The target is a GIY-YIG domain-containing protein from Bacteroidota, a fold best known from DNA-cutting enzymes, and the binder is a nanobody. Numbering simply counts along each chain shown.

Target: MFDELEKYKENGHFFFQKGDNLKNVSKNVPDKPGVYYFLRLRKGKIDLVYIGKSGTMMQNGLFRNQLLKNRLNNKQGGMKRQFFLDLKLADEEIDAVDIYWFVTHNEQHHDLPAFVEGILLQRYFEMYGELPEWNSGF

Starting binder: QVQLQESGGGLVQAGGSLRLSCAGSGRLSPGMRLAWFRQAPGKEREFVSSIGNDGTSTVYRDSVKGRFTIARDNAANAVYLQMNSLKPEDTAVYYCAAFDLSSLQNYWGQGTQVTVSS

Predicted structure:
Amino acid sequence: MFDELEKYKENGHFFFQKGDNLKNVSKNVPDKPGVYYFLRLRKGKIDLVYIGKSGTMMQNGLFRNQLLKNRLNNKQGGMKRQFFLDLKLADEEIDAVDIYWFVTHNEQHHDLPAFVEGILLQRYFEMYGELPEWNSGF
Amino acid sequence: QVQLQESGGGLVQAGGSLRLSCAGSGRLSPGMRLAWFRQAPGKEREFVSSIGNDGTSTVYRDSVKGRFTIARDNAANAVYLQMNSLKPEDTAVYYCAAFDLSSLQNYWGQGTQVTVSS
């Protein structure tokens, strides 16, 4: 389903657990345009619960605003992402969140983050008839 | 399809060590997310440890931190759980799990029994 991500060789992941500082565990994320997704590691399974992007291309062909590192440390659900994750871990008794990121626009690839995110969300919708649990809309 | 087989369980005295192995009959792709879970009698299955596809990022349940070490060997198509300083509370059936990102499915092994006597 997410075979489209295999071509992006500039990628990585990090875990977030109770007591973690999000800026610290995400320190190696590059500030480049791309997509990311969250896996929820909880009790009896692993779920994909969120798909996101970072990097908006302007009319002049340049990216503005937050890229991957800064976007991951910004907001989700109307609050700082640190607090959002802290609440989710407590509310849902989550053992860890595994966050994967992929640079989609660099010297090797020129794929717009919004387009790649749209492909991932479309594939998820085709499989489940809904968006990932933590996505509020598309 | 991925089939998973755990091994290395057994009976051990408290304070002892065991090394669990999980072998895949199909190739464990780089896109698969690997984890160990366990289930004690009368309890729900619980997370134990997970390892990233590059073999460097790891996460552990608090009660096993410092005692258990997860490792991934892509050449051997296997994942391991080194369990040291075992306690009676670690007694459970241990399951290897793989989450396949292409199918969004969890695959489970049959489980291997670990029994820690005092």

Nobody has measured anything here: every structure and every effect on binding is a computed prediction.

Look first at the site on the target. Strands carry H13, F15, L39, L41, I46, D95, D98 and Y100. Helices add D3, E6, Y124, M127 and Y128, and a loop brings K43 and G44. So we have greasy and aromatic surface with charges scattered through it. On the binder, CDR1 brings R33 to Y100, CDR2 lies over H13 and F15, and CDR3 reaches both the L39/I46 strands and the helix with Y124. Framework residues F37, R45, F47 and W108 cover the stretch around G44.

We begin in CDR2 and CDR3 with S57A/N106S. S57 packs against H13 and F15; N106 packs on K45, and its side chain hydrogen-bonds to the backbone of I46. The S57A/N106S variant is predicted to engage the target much less strongly than the starting binder, which remains the current lead. The model finds no reliable pose, so there are no new contacts to read. Serine is shorter than asparagine, and may not reach I46 as well.

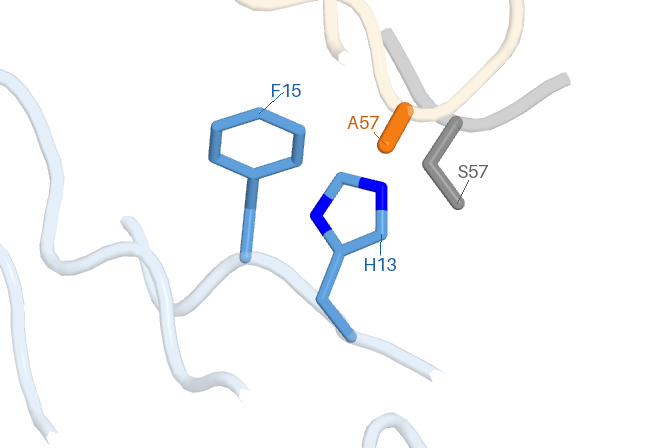
S57A beside the target's H13 and F15, with the old side chain in gray, the new one in orange and the target in blue. These views use one predicted model apiece and draw its polar contacts as dashes; the discussion ignores those that don't recur across predictions.

The next design is V59F/N106I. V59, at the end of CDR2, packs on F15, Q17 and A96; N106 is the residue we just met. As far as binding the target goes, the prediction for this pair is strongly detrimental, and the lead stays. Again no trustworthy pose emerges. Isoleucine's side chain cannot hydrogen-bond, so the link to I46 is probably lost.

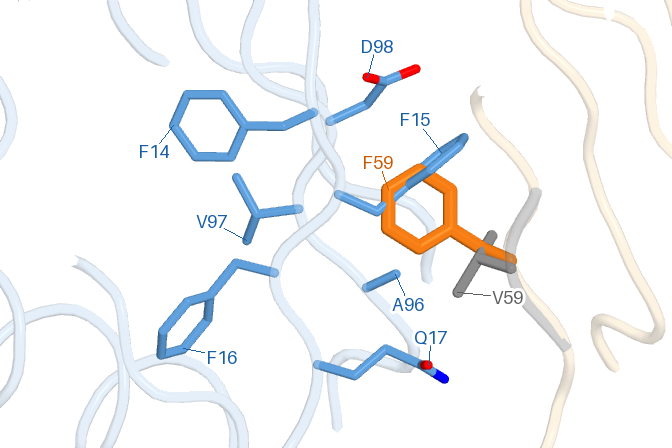
V59F laid onto the earlier design's pose, near F15, Q17 and A96 of the target.

Now three substitutions together: G52S/T58S/S102R. G52 and T58, in CDR2, only graze the target around F15, while S102, in CDR3, pairs backbone to backbone with M1. With these in place, the binder is predicted to outbind the current lead, and it becomes the new one. S52 packs on H13, and R102 packs on M1 and D3. There are costs: S57 loses its packing on F15, and framework R61 its salt bridge with D95. A positive charge near D3 plausibly helps, but nothing separates the three.

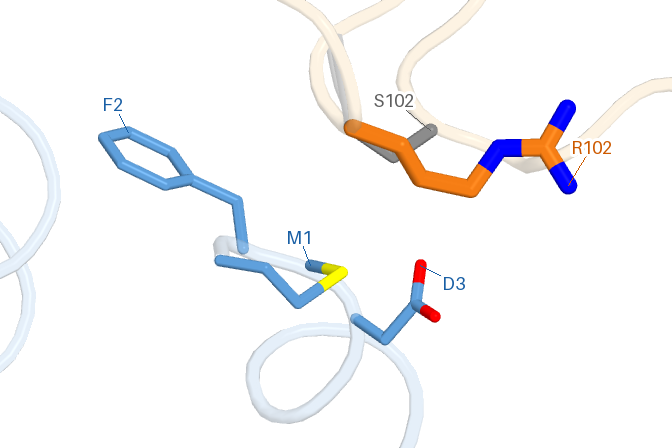
S102R with M1, F2 and D3 of the target.

From this lead, we try F99I/L104M in CDR3. F99 packs on L39, I46, D47 and L48; L104 packs on L48, Y124, M127 and Y128. Following this change, the binder is predicted to bind the target far more weakly, so it is set aside. No pose can be relied on. Isoleucine is greasy but has no aromatic ring, which may be what F99's pocket misses.

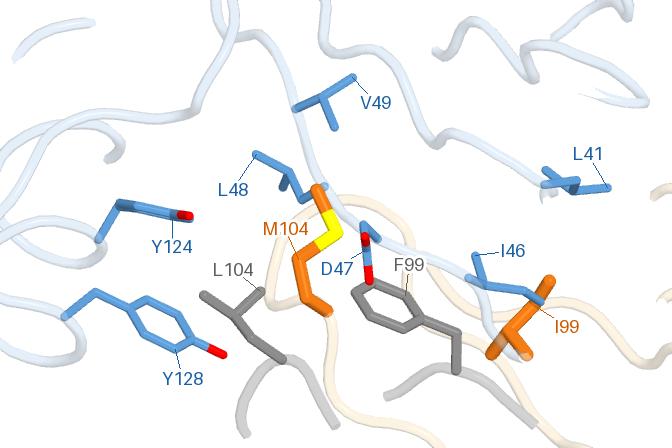
F99I and L104M laid onto the earlier design's pose, near I46, L48, Y124 and Y128 of the target.

Next comes R33I/F99V. R33, in CDR1, packs on L39 and Y100 and hydrogen-bonds to Y100; F99 is as before. The binding call is much weakened relative to the current lead, again as a prediction, and the lead holds. The pose is too uncertain to interpret. Isoleucine can offer neither R33's charge nor its hydrogen bond, a likely part of the loss.

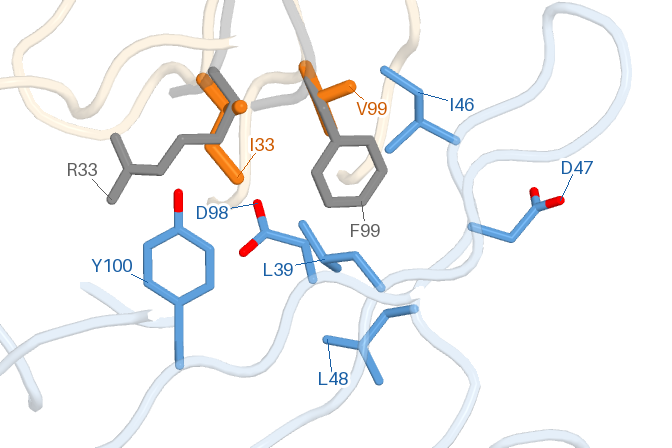
R33I and F99V with L39, I46, D98 and Y100 of the target.

The design after that is P30R/V59Y/R102F. P30, in CDR1, has no steady contact with the target; V59 packs on F15, Q17 and A96; R102 packs on M1 and D3. This variant is predicted to engage the target far less strongly than the lead, which we keep. The model cannot place it with confidence. Phenylalanine gives up the positive charge beside D3, one possible reason among three substitutions.

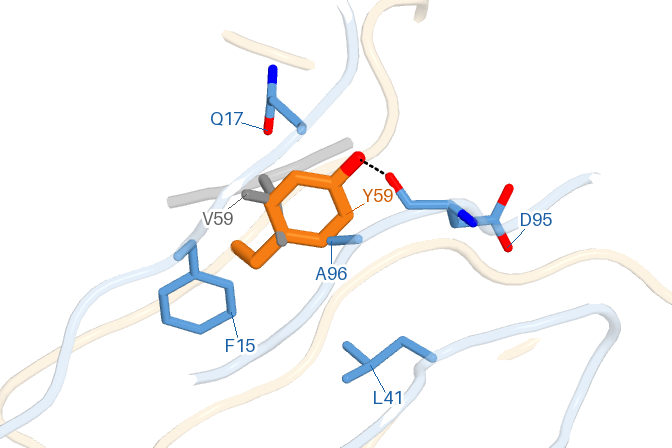
V59Y near F15, Q17 and A96 of the target.

Back to CDR2 with S58Y/V59L. S58 just brushes F15, and V59 holds its usual place against F15, Q17 and A96. For target binding, the pair is predicted to be severely detrimental, so nothing is carried forward. No dependable pose comes out. Both new side chains are larger than the old ones, and this edge of the interface may lack the room.

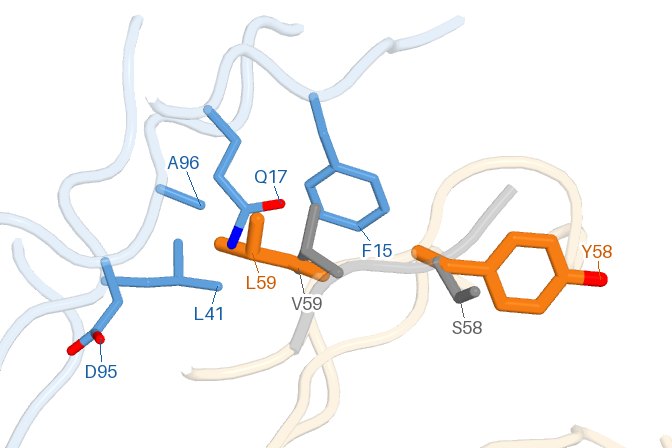
S58Y and V59L laid onto the earlier design's pose, near F15, Q17 and A96 of the target.

Now S57R/R102K/L104Y. S57 lightly touches F15, R102 packs on M1 and D3, and L104 packs on L48 and the helix residues Y124, M127 and Y128. With all three in place, the binder is predicted to underperform the lead, a plain loss, and the lead stays. Here we do get a pose. R57 skims F15 and V25, K102 makes only light contacts around M1 and D3, and Y104 keeps its neighbors and adds F2. S52 no longer packs on H13. These contacts don't clearly explain the result.

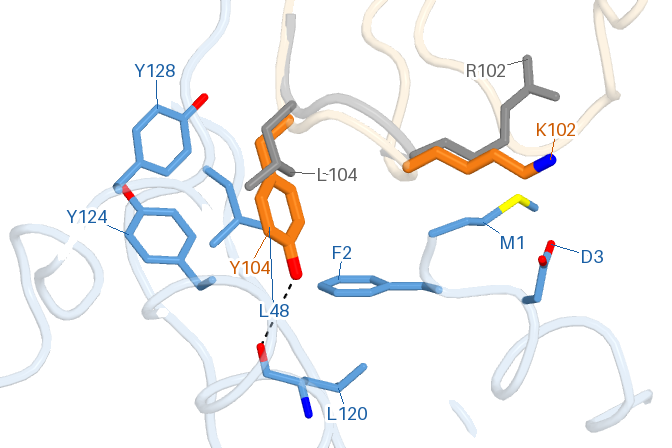
R102K and L104Y with D3, L48, Y124 and Y128 of the target.

S52D/V59E puts two acids into CDR2. S52 packs on H13, V59 on F15, Q17 and A96. Following these substitutions, the binder is predicted to bind much more weakly, and we return to the lead. The modelled complex is not dependable. A negative charge is a poor match for the greasy surface of F15 and A96, which probably counts against V59E.

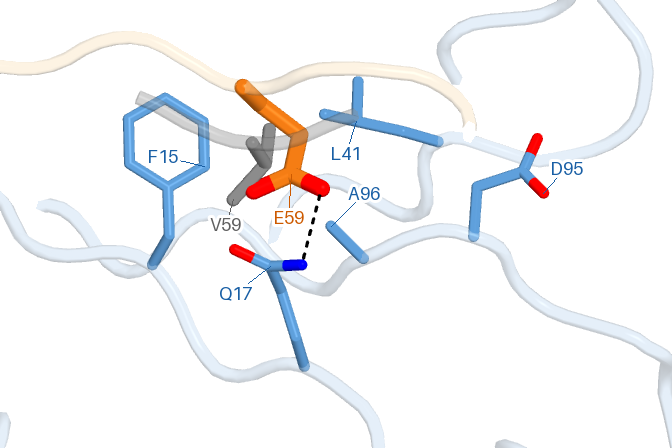
V59E near F15, Q17, D95 and A96 of the target.

Then P30E/S58N/L101Y. P30 has no steady contact, S58 grazes F15, and L101, in CDR3, packs on F2 and Y37. The binding call, a computed one, is heavily weakened relative to the lead, which remains. No pose is convincing enough to read. Tyrosine is bulkier and more polar than leucine, which may suit the F2 and Y37 surface less well.

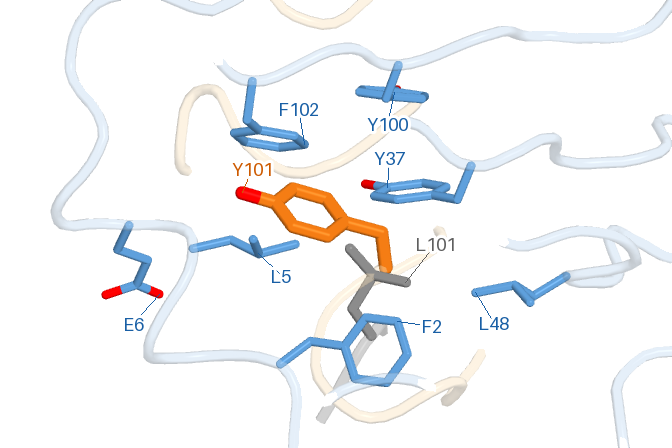
L101Y laid onto the earlier design's pose, near F2, Y37 and Y100 of the target.

Consider R33K/N53T. R33 packs on L39 and Y100 and hydrogen-bonds to Y100; N53, in CDR2, packs on H13 and bonds to it through its backbone. This variant is predicted to engage the target more strongly than the lead, and takes its place. K33 now forms a salt bridge with D98 and packs on L39, I46 and Y100. T53 keeps the backbone bond to H13 and adds one from its side chain. S52 loses its packing on H13. The new salt bridge is a likely contributor, though the two substitutions are not separated.

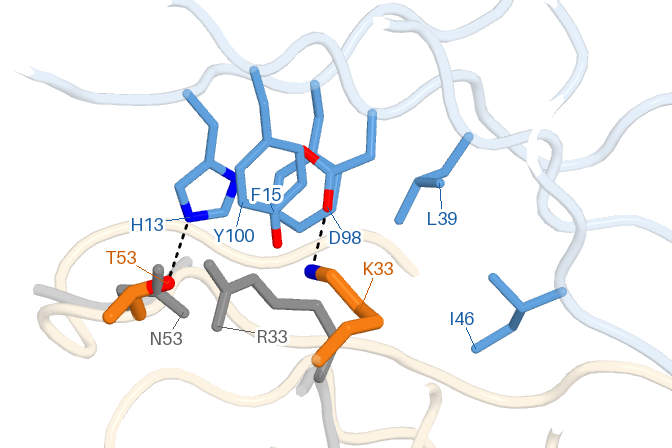
R33K and N53T with H13, D98 and Y100 of the target.

On this lead, S50Q/I51L/S52E changes three neighbors in CDR2. S50 packs on F15, I51 brushes it, and S52 lightly touches H13 and F15. For binding, the set is predicted to be strongly detrimental, and none of it is kept. The model offers no firm pose. Glutamine and glutamate are both larger than serine, and may crowd the surface around F15.

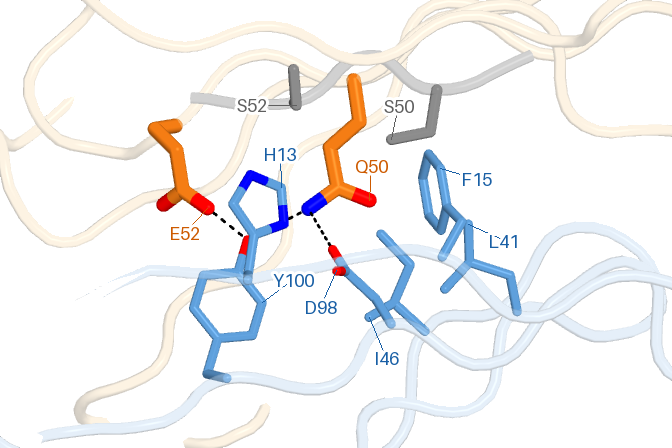
S50Q and S52E near H13, F15 and D98 of the target.

S57K/S58L/V59P comes next. S57 and S58 both touch F15 lightly, and V59 packs on F15, Q17 and A96. With these substitutions, the binder is predicted to fall far short of the lead, so the lead is unchanged. We get no usable pose. Proline stiffens the chain and lacks a backbone N–H, which could disturb this end of CDR2.

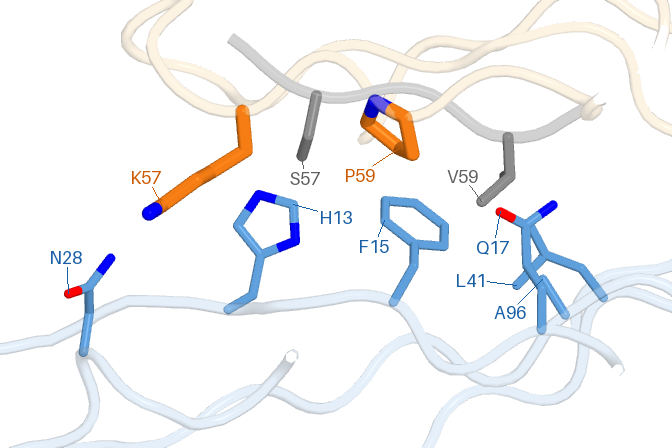
S57K and V59P near H13, F15, Q17 and A96 of the target.

In CDR3 we have F99D/L101F. F99 packs on L39, I46 and D47; L101 packs on F2 and Y37. Following the change, binding is predicted to be much weaker, and the lead survives. The pose is again unreliable. Aspartate puts a negative charge against greasy L39 and I46, and close to another acid, D47, so F99D is a plausible culprit.

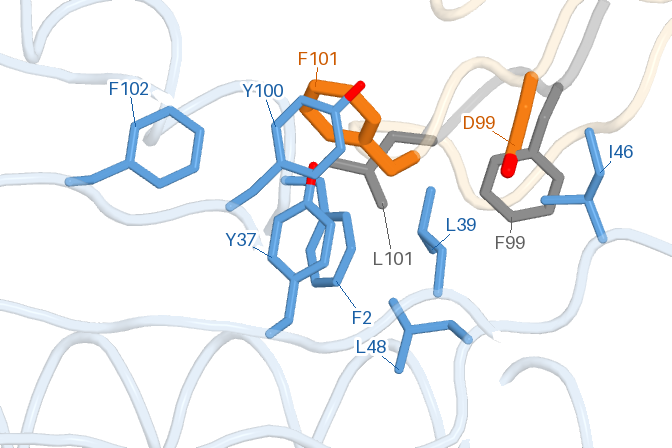
F99D and L101F with F2, Y37, L39 and I46 of the target.

S50Y/S103V is an instructive pair. S50 packs on F15; S103, in CDR3, lightly touches M1, M127 and Y128. The predicted binding call is greatly weakened relative to the lead, which we keep. Yet Y50 gains plenty: packing on F15, L41, I46 and D98, and hydrogen bonds to D98 and Y100. Meanwhile K33 loses its salt bridge with D98 and its packing on I46. The large tyrosine probably competes with K33 for the same ground.

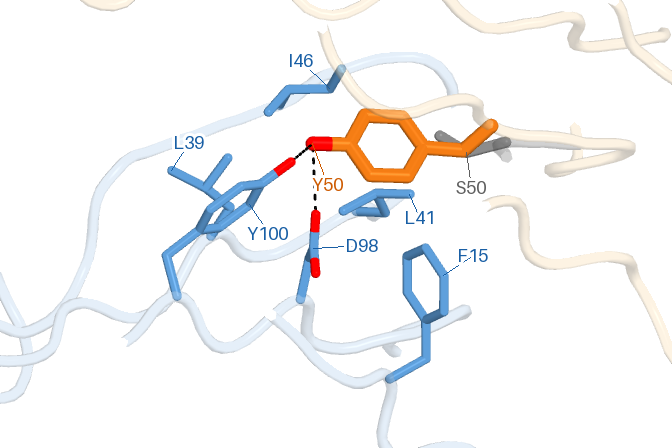
S50Y with F15, I46, D98 and Y100 of the target.

S58V/F99R returns to two familiar places: S58 grazing F15, and F99 packed on L39, I46 and D47. This variant is predicted to engage the target far less strongly than the lead, so it goes no further. No clear pose results. D47 could in principle attract an arginine, but a charged side chain probably sits poorly against L39 and I46.

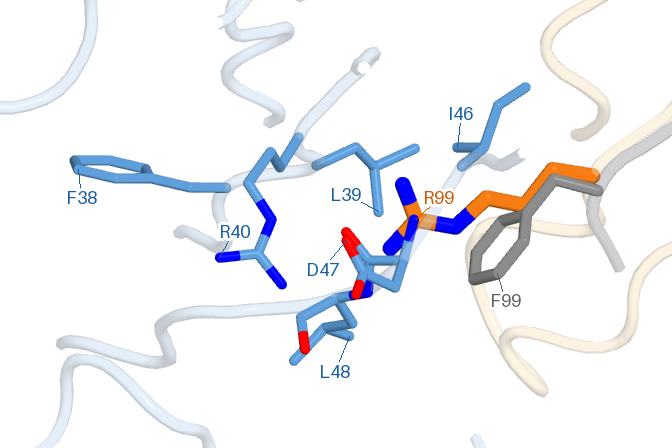
F99R laid onto the earlier design's pose, near L39, I46 and D47 of the target.

Now CDR1 again, with G31I/M32Y. Neither G31 nor M32 has a steady contact with the target. For binding, the pair is predicted to be beneficial, and this design becomes the current lead. I31 only brushes E6, and Y32 still touches nothing. Elsewhere, L101 gains Y100 but loses F2, W108 gains K45, and L104 loses Y128. The contacts don't really account for the gain.

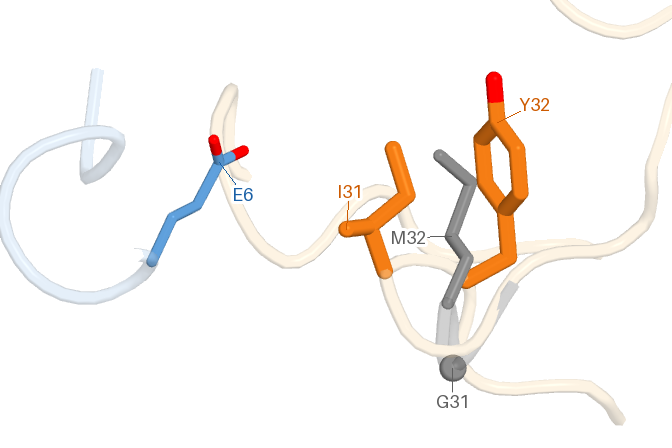
G31I and M32Y near E6 of the target.

Finally, S50A/T53S. S50 packs on F15, and T53 bonds to H13 through both backbone and side chain. With both in place, the binder is predicted to underperform the lead, by a plain margin, and the lead stands. A50 still packs on F15, and S53 keeps both bonds to H13. However, K33 no longer packs on Y100, nor W108 on K45. Each substitution trims a small group, a hydroxyl or a methyl, and those may matter.

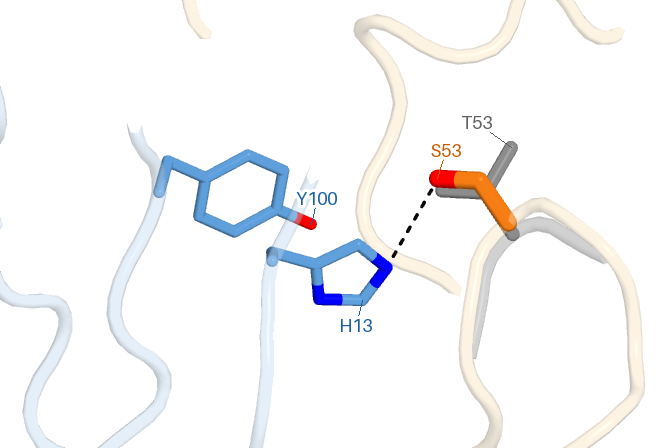
T53S with H13 and Y100 of the target.

So the overall best is the lead from G31I/M32Y, predicted to bind far better than the starting binder, with a confidently modelled interface.

Final binder: QVQLQESGGGLVQAGGSLRLSCAGSGRLSPIYKLAWFRQAPGKEREFVSSISTDGTSSVYRDSVKGRFTIARDNAANAVYLQMNSLKPEDTAVYYCAAFDLRSLQNYWGQGTQVTVSS

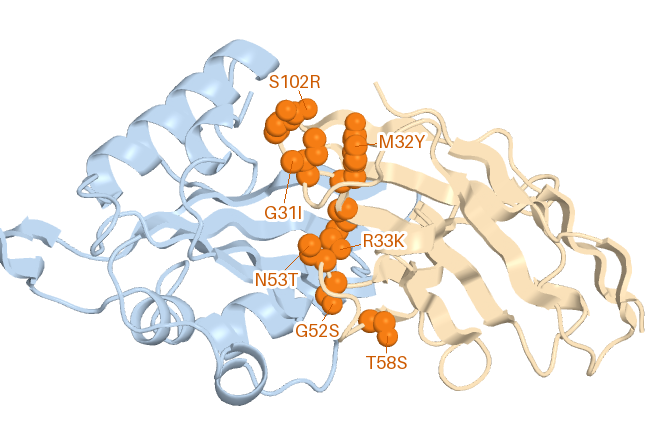
The whole final complex, with the target in pale blue, the binder in pale orange and the side chains that differ from the start as orange spheres.

What does this target want from a binder? At position 33, the predictions favor a long, positively charged side chain near D98 and Y100, with lysine in the best design. At 99 they favor phenylalanine against L39 and I46: isoleucine, valine, aspartate and arginine all came with large predicted losses. At 59 they favor valine against F15, Q17 and A96; larger, charged and proline replacements all fared badly.

Around F15, keep CDR2 small: serine at 50, 52, 57 and 58. Bulk or charge there always came with a predicted loss, and even the small changes S50A and S57A sat in weaker designs. At 53, threonine suits H13. In CDR3, leucine at 101 and 104 and asparagine at 106 are the safer choices. Arginine at 102 arrived with a gain, but in the final model it bonds to F2 only through its backbone, so its side chain's value is unsettled.

Keep one doubt in view: every design changed at least two residues, so no single substitution is proven responsible. The evidence is firmest at 59 and 99, where different partners kept giving the same answer. And avoid judging by contacts alone: Y50 gained many, apparently at the expense of K33, and the prediction still fell.